The binder, a nanobody, covers a largely helical surface of a bacterial GCN5 family acetyltransferase, where small and hydrophobic side chains lie among charged ones.

Target sequence: MQWQRGDYTISTDPALLDYAAIVAGLHQTYWAAERDPAIIIRSVEHSLCFGVYHGQQQIGLARVITDYAVFAYIDDVYILAEHRGQGLGKWLVQTMLAYPELQGLRRWLLATRNAQGLYAQVGFGPLASAEPWMEIFKQQTEN

Starting nanobody sequence: DVQLQASGGGSVQAGGSLRLSCVASQNILSFKFMGWYRQVPGSQRERVALIIKKTTDYAGSVEGRFTISRDNAKNSIYLQMNNLKPEDSAVYYCRAFRDSSYWGQGTQVTVSS

Computed backbone of the complex, before any changes:
Amino acid sequence: MQWQRGDYTISTDPALLDYAAIVAGLHQTYWAAERDPAIIIRSVEHSLCFGVYHGQQQIGLARVITDYAVFAYIDDVYILAEHRGQGLGKWLVQTMLAYPELQGLRRWLLATRNAQGLYAQVGFGPLASAEPWMEIFKQQTEN
Amino acid sequence: DVQLQASGGGSVQAGGSLRLSCVASQNILSFKFMGWYRQVPGSQRERVALIIKKTTDYAGSVEGRFTISRDNAKNSIYLQMNNLKPEDSAVYYCRAFRDSSYWGQGTQVTVSS
């Protein structure tokens, strides 16, 4: 599927994904600056990805980990700096939430350091309770 | 089954140039990416340059000085290293990735001031 707004396109077609652009884009983020390109490519291959394109150039991504039935986790959302300020981030998240195969999920989850305002505009809020959530966290060792 | 042979290392004075070569035993178009990494003793390997299809990616410390290139007919990638600095001294490793990573033996680059 694809969606258009002006010269921008959002697409879920895996054939359009530009792995070099995704690696470079994620390396500009605070959370993935040191992530191994092999890990980036593997994660993209095993996720539902929404690419954001300006013409034929990929300038953004959202990566959704999901079973299409119960749960979705949003990760690796970025818009390249030179394309920000045009509402593309909100449009991307709205497009993900409206995606036909993702309707009816019990839970959408994400973590963000500084984009709470963006996600709040489309219905995300803080966890009602953190108590039932558990994790094994491993500090990443890059390189 | 995949063998990578790196060559072209050596000693050079600061400001000099070297060209590294890496020859693959298989068609390099079968790899999702290839690239160069480097390592100083006691540190982790760090990315230097990648080539993914027609796109190149560089670590900030080498951008503008190093150029990765590919010759599909020779199943090879290269790293042209210009304006070398003492901090570029390291063992340089060639990498190819398909479903797992394949690494060449390192080639030593030593840059003296």

One target helix presents Y19, A20, V23, A24 and H27, and another presents P37, A38, I41, R42 and E45, with D36 in the loop just before it. Nanobody residues are numbered sequentially along the chain, not by an antibody scheme. All structures and outcomes here come from computed models of the complex, not from measurements.

## Mutant 1: D57E

The binder's D57, in CDR2, only grazes target A24. Lengthening it to glutamate gives a much better predicted binder, which becomes the incumbent. E57 lies against target H27 and hydrogen-bonds to it, probably because the extra methylene brings the carboxylate within reach. Elsewhere, binder K32 gains contact with target I41, while binder I52 leaves target Y19.

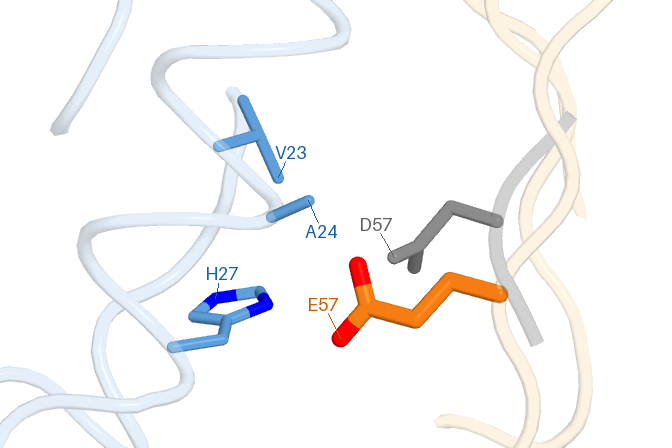
D57E near target V23, A24 and H27, with the old side chain gray, the new one orange and target residues blue. Throughout, dashed lines are the polar contacts of just the one model drawn; the text follows the consensus of the predictions, so the two can differ.

## Mutant 2: D99Y

D99, in the binder's CDR3, makes only glancing contact with target R42. Tyrosine here is expected to hurt badly, and the complex cannot be modelled with confidence. So faint a contact hardly explains the loss; the aspartate may offer a favorable charge near R42 or support the loop's shape.

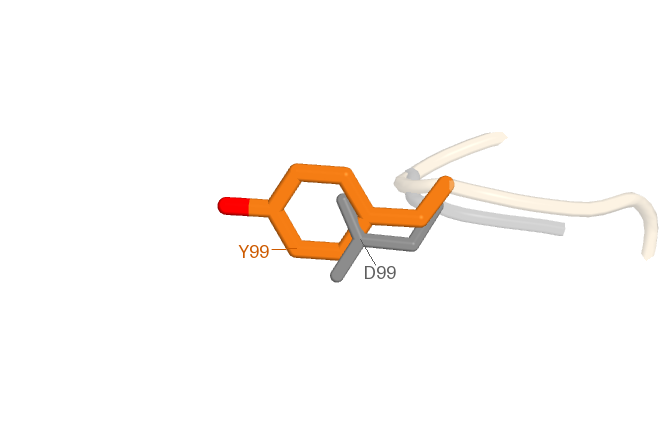
D99Y laid onto the incumbent's pose, with no target residue close enough to draw.

## Mutant 3: I52E+T55Y+E57S

In the binder's CDR2, I52 rests on target A20 and V23, T55 touches A20, and E57 bonds to H27. The mutant is a far poorer predicted binder, with no reliable pose. Placing a charge on a nonpolar patch and shortening residue 57 are both plausible causes, but the changes cannot be separated.

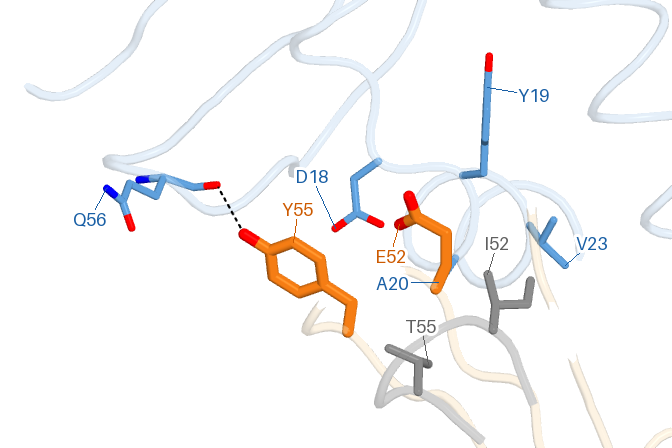
I52E and T55Y beside target Y19, A20 and V23.

## Mutant 4: E57H+F97D+D99G

Binder E57 pairs with target H27, F97 covers target A38 and I41, and D99 sits at the fringe of R42. Together these changes are expected to hurt severely. The model finds no convincing arrangement, perhaps because the glutamate's hydrogen bond and an aromatic contact are given up at once.

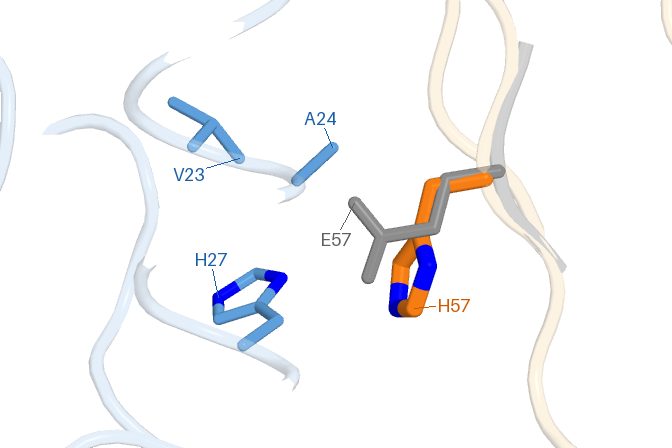
E57H laid onto the incumbent's pose, near target V23, A24 and H27.

## Mutant 5: T55F+E57T+R95W

Here the binder's T55 meets target A20, E57 meets H27, and R95 in CDR3 forms a salt bridge with target D36. A much poorer predicted binder results, and its placement is uncertain. Tryptophan cannot supply the salt bridge and threonine is probably too short for H27, though neither change is tested alone.

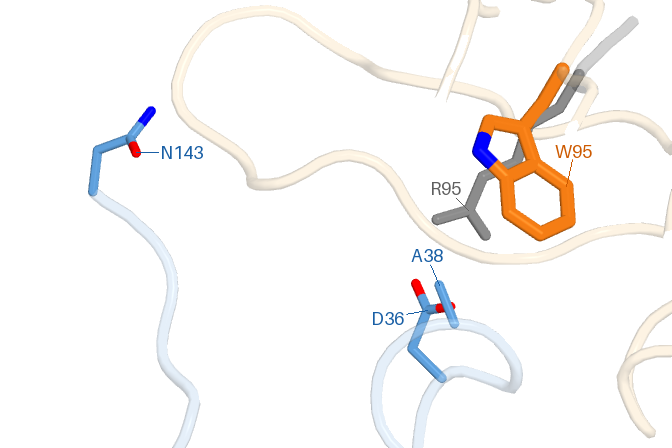
R95W near target D36, A38 and N143.

## Mutant 6: I52V

Binder I52 touches target A20 and V23. Trimming it to valine leaves predicted binding about the same, and the incumbent stays. V52 keeps A20 but no longer reaches V23, which suggests that this particular contact contributes little.

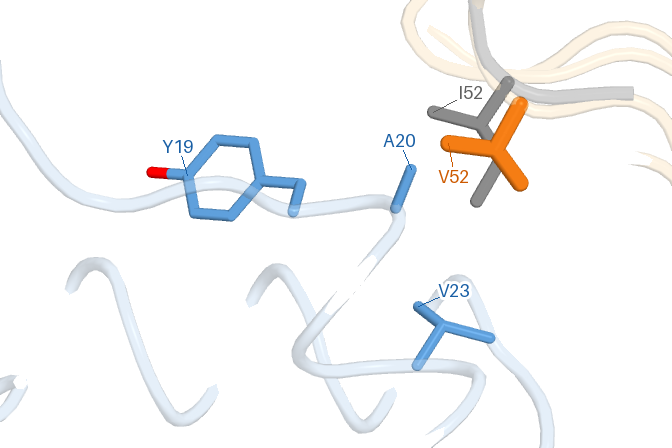
I52V beside target Y19, A20 and V23.

## Mutant 7: F33Y+E57D+R95L

F33, in the binder's CDR1, nestles against target P37, A38 and I41, while E57 and R95 engage target H27 and D36. The combination is expected to hurt greatly and yields no trustworthy pose. It undoes the helpful lengthening at 57, removes a salt bridge and brings a hydroxyl to a nonpolar patch, any of which could matter.

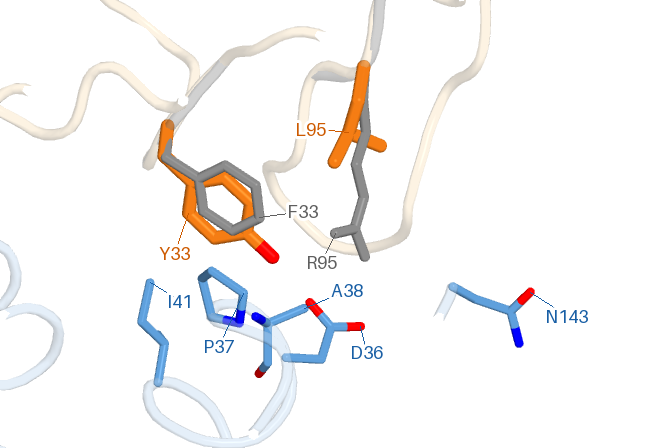
F33Y and R95L laid onto the incumbent's pose, near target D36, P37, A38 and I41.

## Mutant 8: L50E+F97R+D99N

Binder L50, in CDR2, contacts target P37, F97 lies over A38 and I41, and D99 skims R42. This is a far poorer predicted binder, and its docking is unresolved. Charged groups probably suit these hydrophobic contacts badly, although losing D99 may also contribute.

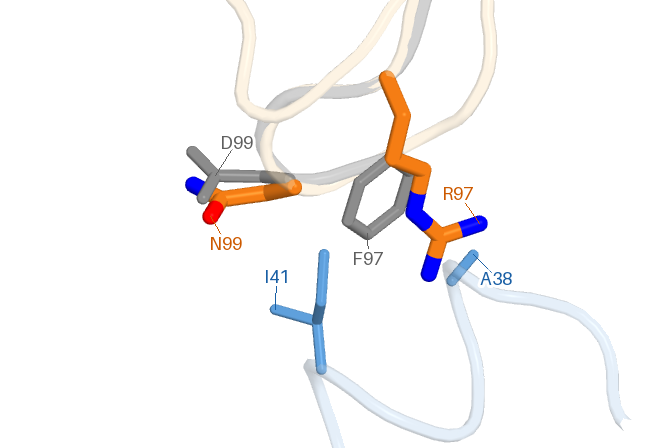
F97R and D99N laid onto the incumbent's pose, with target A38 and I41.

## Mutant 9: F33L

The ring of binder F33 spans target P37, A38 and I41. Leucine in its place is expected to hurt a great deal. L33 retains P37 and I41 but loses A38. CDR2 contacts shift too: binder I52 and K53 pick up target Y19, while T55 leaves A20 and E57 loses H27 entirely. The ring seems to set how the whole nanobody sits, a job that hydrophobicity alone does not do.

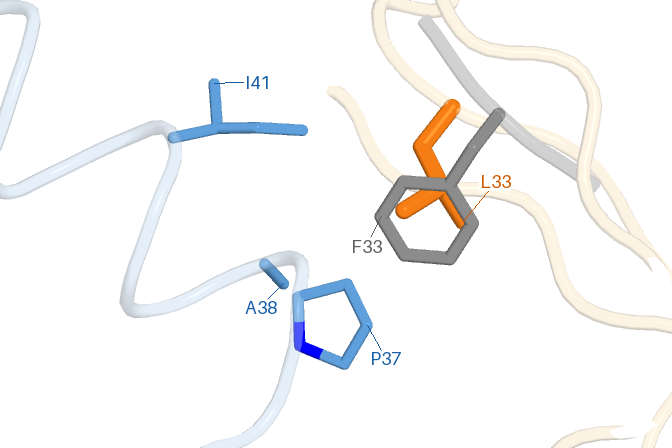
F33L against target P37, A38 and I41.

## Mutant 10: F97Y

Binder F97 covers target A38 and I41. Adding a hydroxyl is expected to help, and this mutant becomes the incumbent. Y97 stays on A38, its contact with I41 comes and goes between models, and binder framework residue R47 now touches target P37. No new hydrogen bond appears, so the contacts leave the gain largely unexplained.

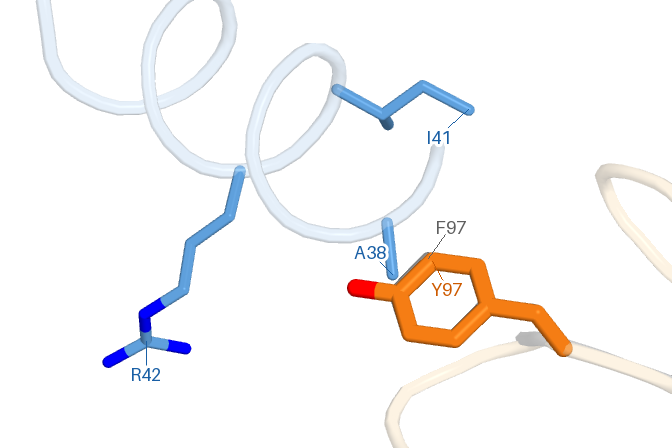
F97Y near target A38, I41 and R42.

## Mutant 11: I52L

Binder I52 still sits on target A20 and V23. Its isomer leucine makes a poorer predicted binder and is not kept. L52 touches the same residues, but binder R47 loses target P37, hinting that the different branching shifts the fit.

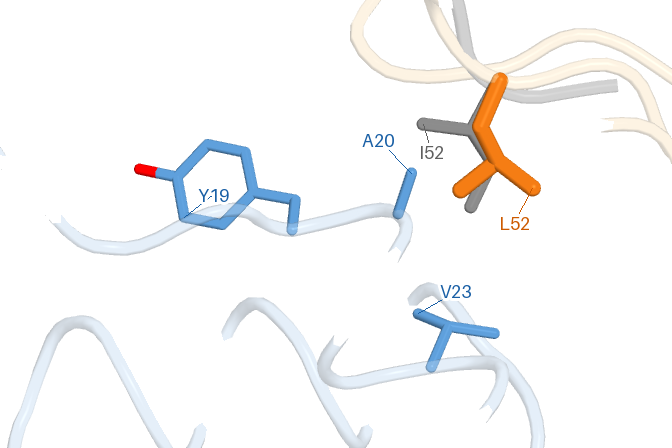
I52L beside target Y19, A20 and V23.

## Mutant 12: L50F+I52L+T55L

Along the binder's CDR2, L50 touches target P37, I52 touches A20 and V23, and T55 touches A20. The mutant is a better predicted binder, and all three changes pass into the incumbent.

F50 bridges the two target helices, reaching V23, H27 and P37. L55 spreads over A20, V23 and A24, while L52 keeps only A20. In the binder's framework, Y37 gains a hydrogen bond and R47 a salt bridge, both to target D36. Since I52L alone is unfavorable, the gain probably comes from fuller hydrophobic coverage at 50 and 55, or from how the three fit together.

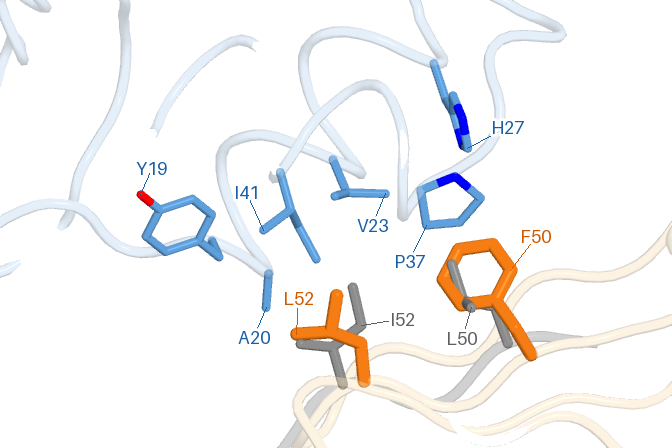
I52L and L50F among target A20, V23, H27 and P37.

## Mutant 13: L52W

Binder L52 now contacts just target A20. Tryptophan is expected to hurt considerably, even though W52 reaches target Y19, A20, V23 and I41. Binder K32 loses I41, and binder Y37 and R47 lose their bonds to D36. The bulky ring may wedge the partners out of alignment, gaining local contact at the expense of the wider interface.

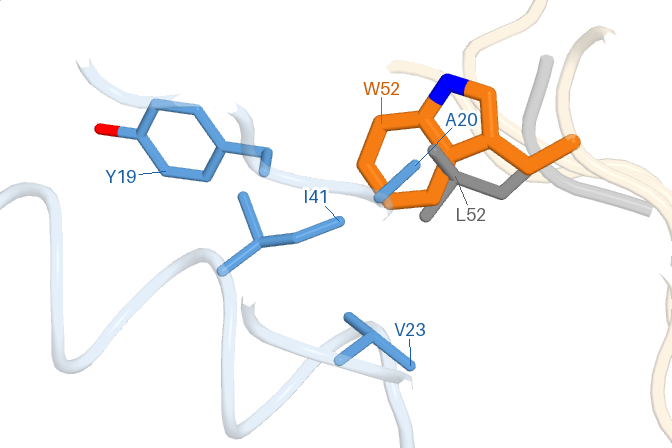
L52W against target Y19, A20, V23 and I41.

## Mutant 14: R95Y

Binder R95 forms a salt bridge with target D36. With tyrosine there, the nanobody is a poorer predicted binder. Y95 merely brushes target A38, so the likely cost is a charge pair lost with little in return.

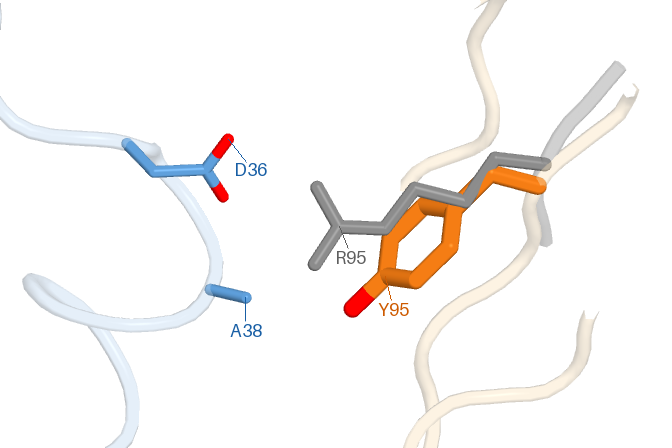
R95Y near target D36 and A38.

## Mutant 15: F33Y+L52K+Y97W

Binder F33 lies on target P37, A38 and I41, L52 on A20, and Y97 on A38 and I41. These changes are expected to hurt markedly, and no dependable pose emerges. Enlarging neighboring rings may crowd the target helix, and lysine may suit the nonpolar patch poorly, but no single culprit can be identified.

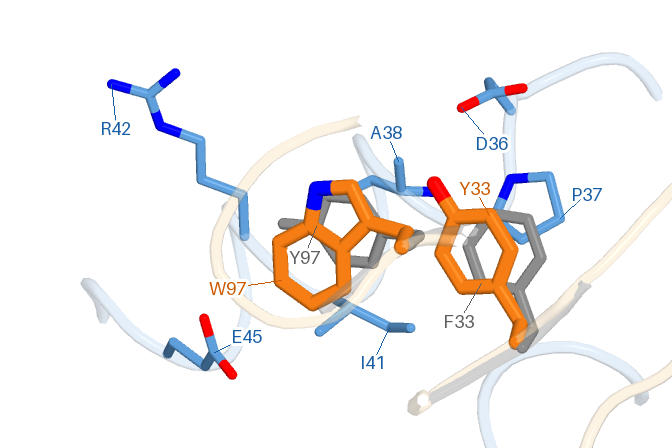
Y97W and F33Y laid onto the incumbent's pose, near target P37, A38, I41 and R42.

## What the target asks of a binder

The best design overall is mutant 12, carrying L50F+I52L+T55L+D57E+F97Y. It is a far better predicted binder than the starting nanobody, and its interface is modelled with confidence.

Final nanobody sequence: DVQLQASGGGSVQAGGSLRLSCVASQNILSFKFMGWYRQVPGSQRERVAFILKKLTEYAGSVEGRFTISRDNAKNSIYLQMNNLKPEDSAVYYCRAYRDSSYWGQGTQVTVSS

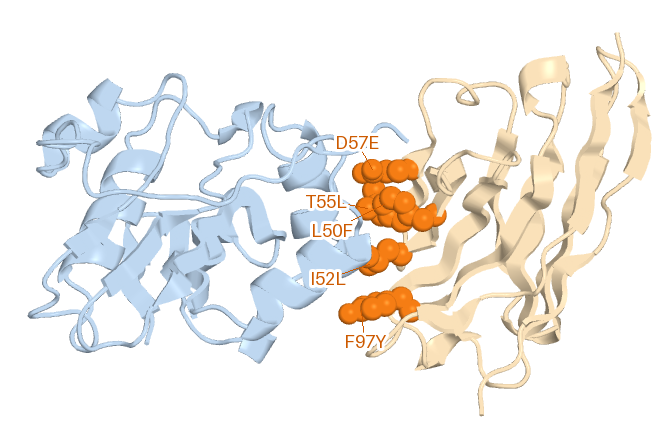
The final complex, with the target pale blue, the binder pale orange and the side chains that differ from the start as orange spheres.

The predictions favor a hydrophobic center. Aromatic rings at binder positions 33 and 97, phenylalanine and tyrosine respectively, cover the target's P37, A38 and I41 patch. F50 and L55, favored as part of a combination, extend the cover across target A20, V23, A24 and H27. Between them, position 52 suits a modest aliphatic side chain, with the best choice apparently depending on its neighbors.

Around this center, the models favor polar partners with enough reach: binder E57 for target H27, and binder R95, supported by Y37 and R47, for target D36. Binder K32 pairs with target E45, though it is never varied. D99 is best kept despite its slight contact.

The predictions argue against replacing the ring at 33 with leucine, putting tryptophan at 52 and giving up the arginine at 95. Charges at the hydrophobic positions also look unfavorable, although they are tried only alongside other changes.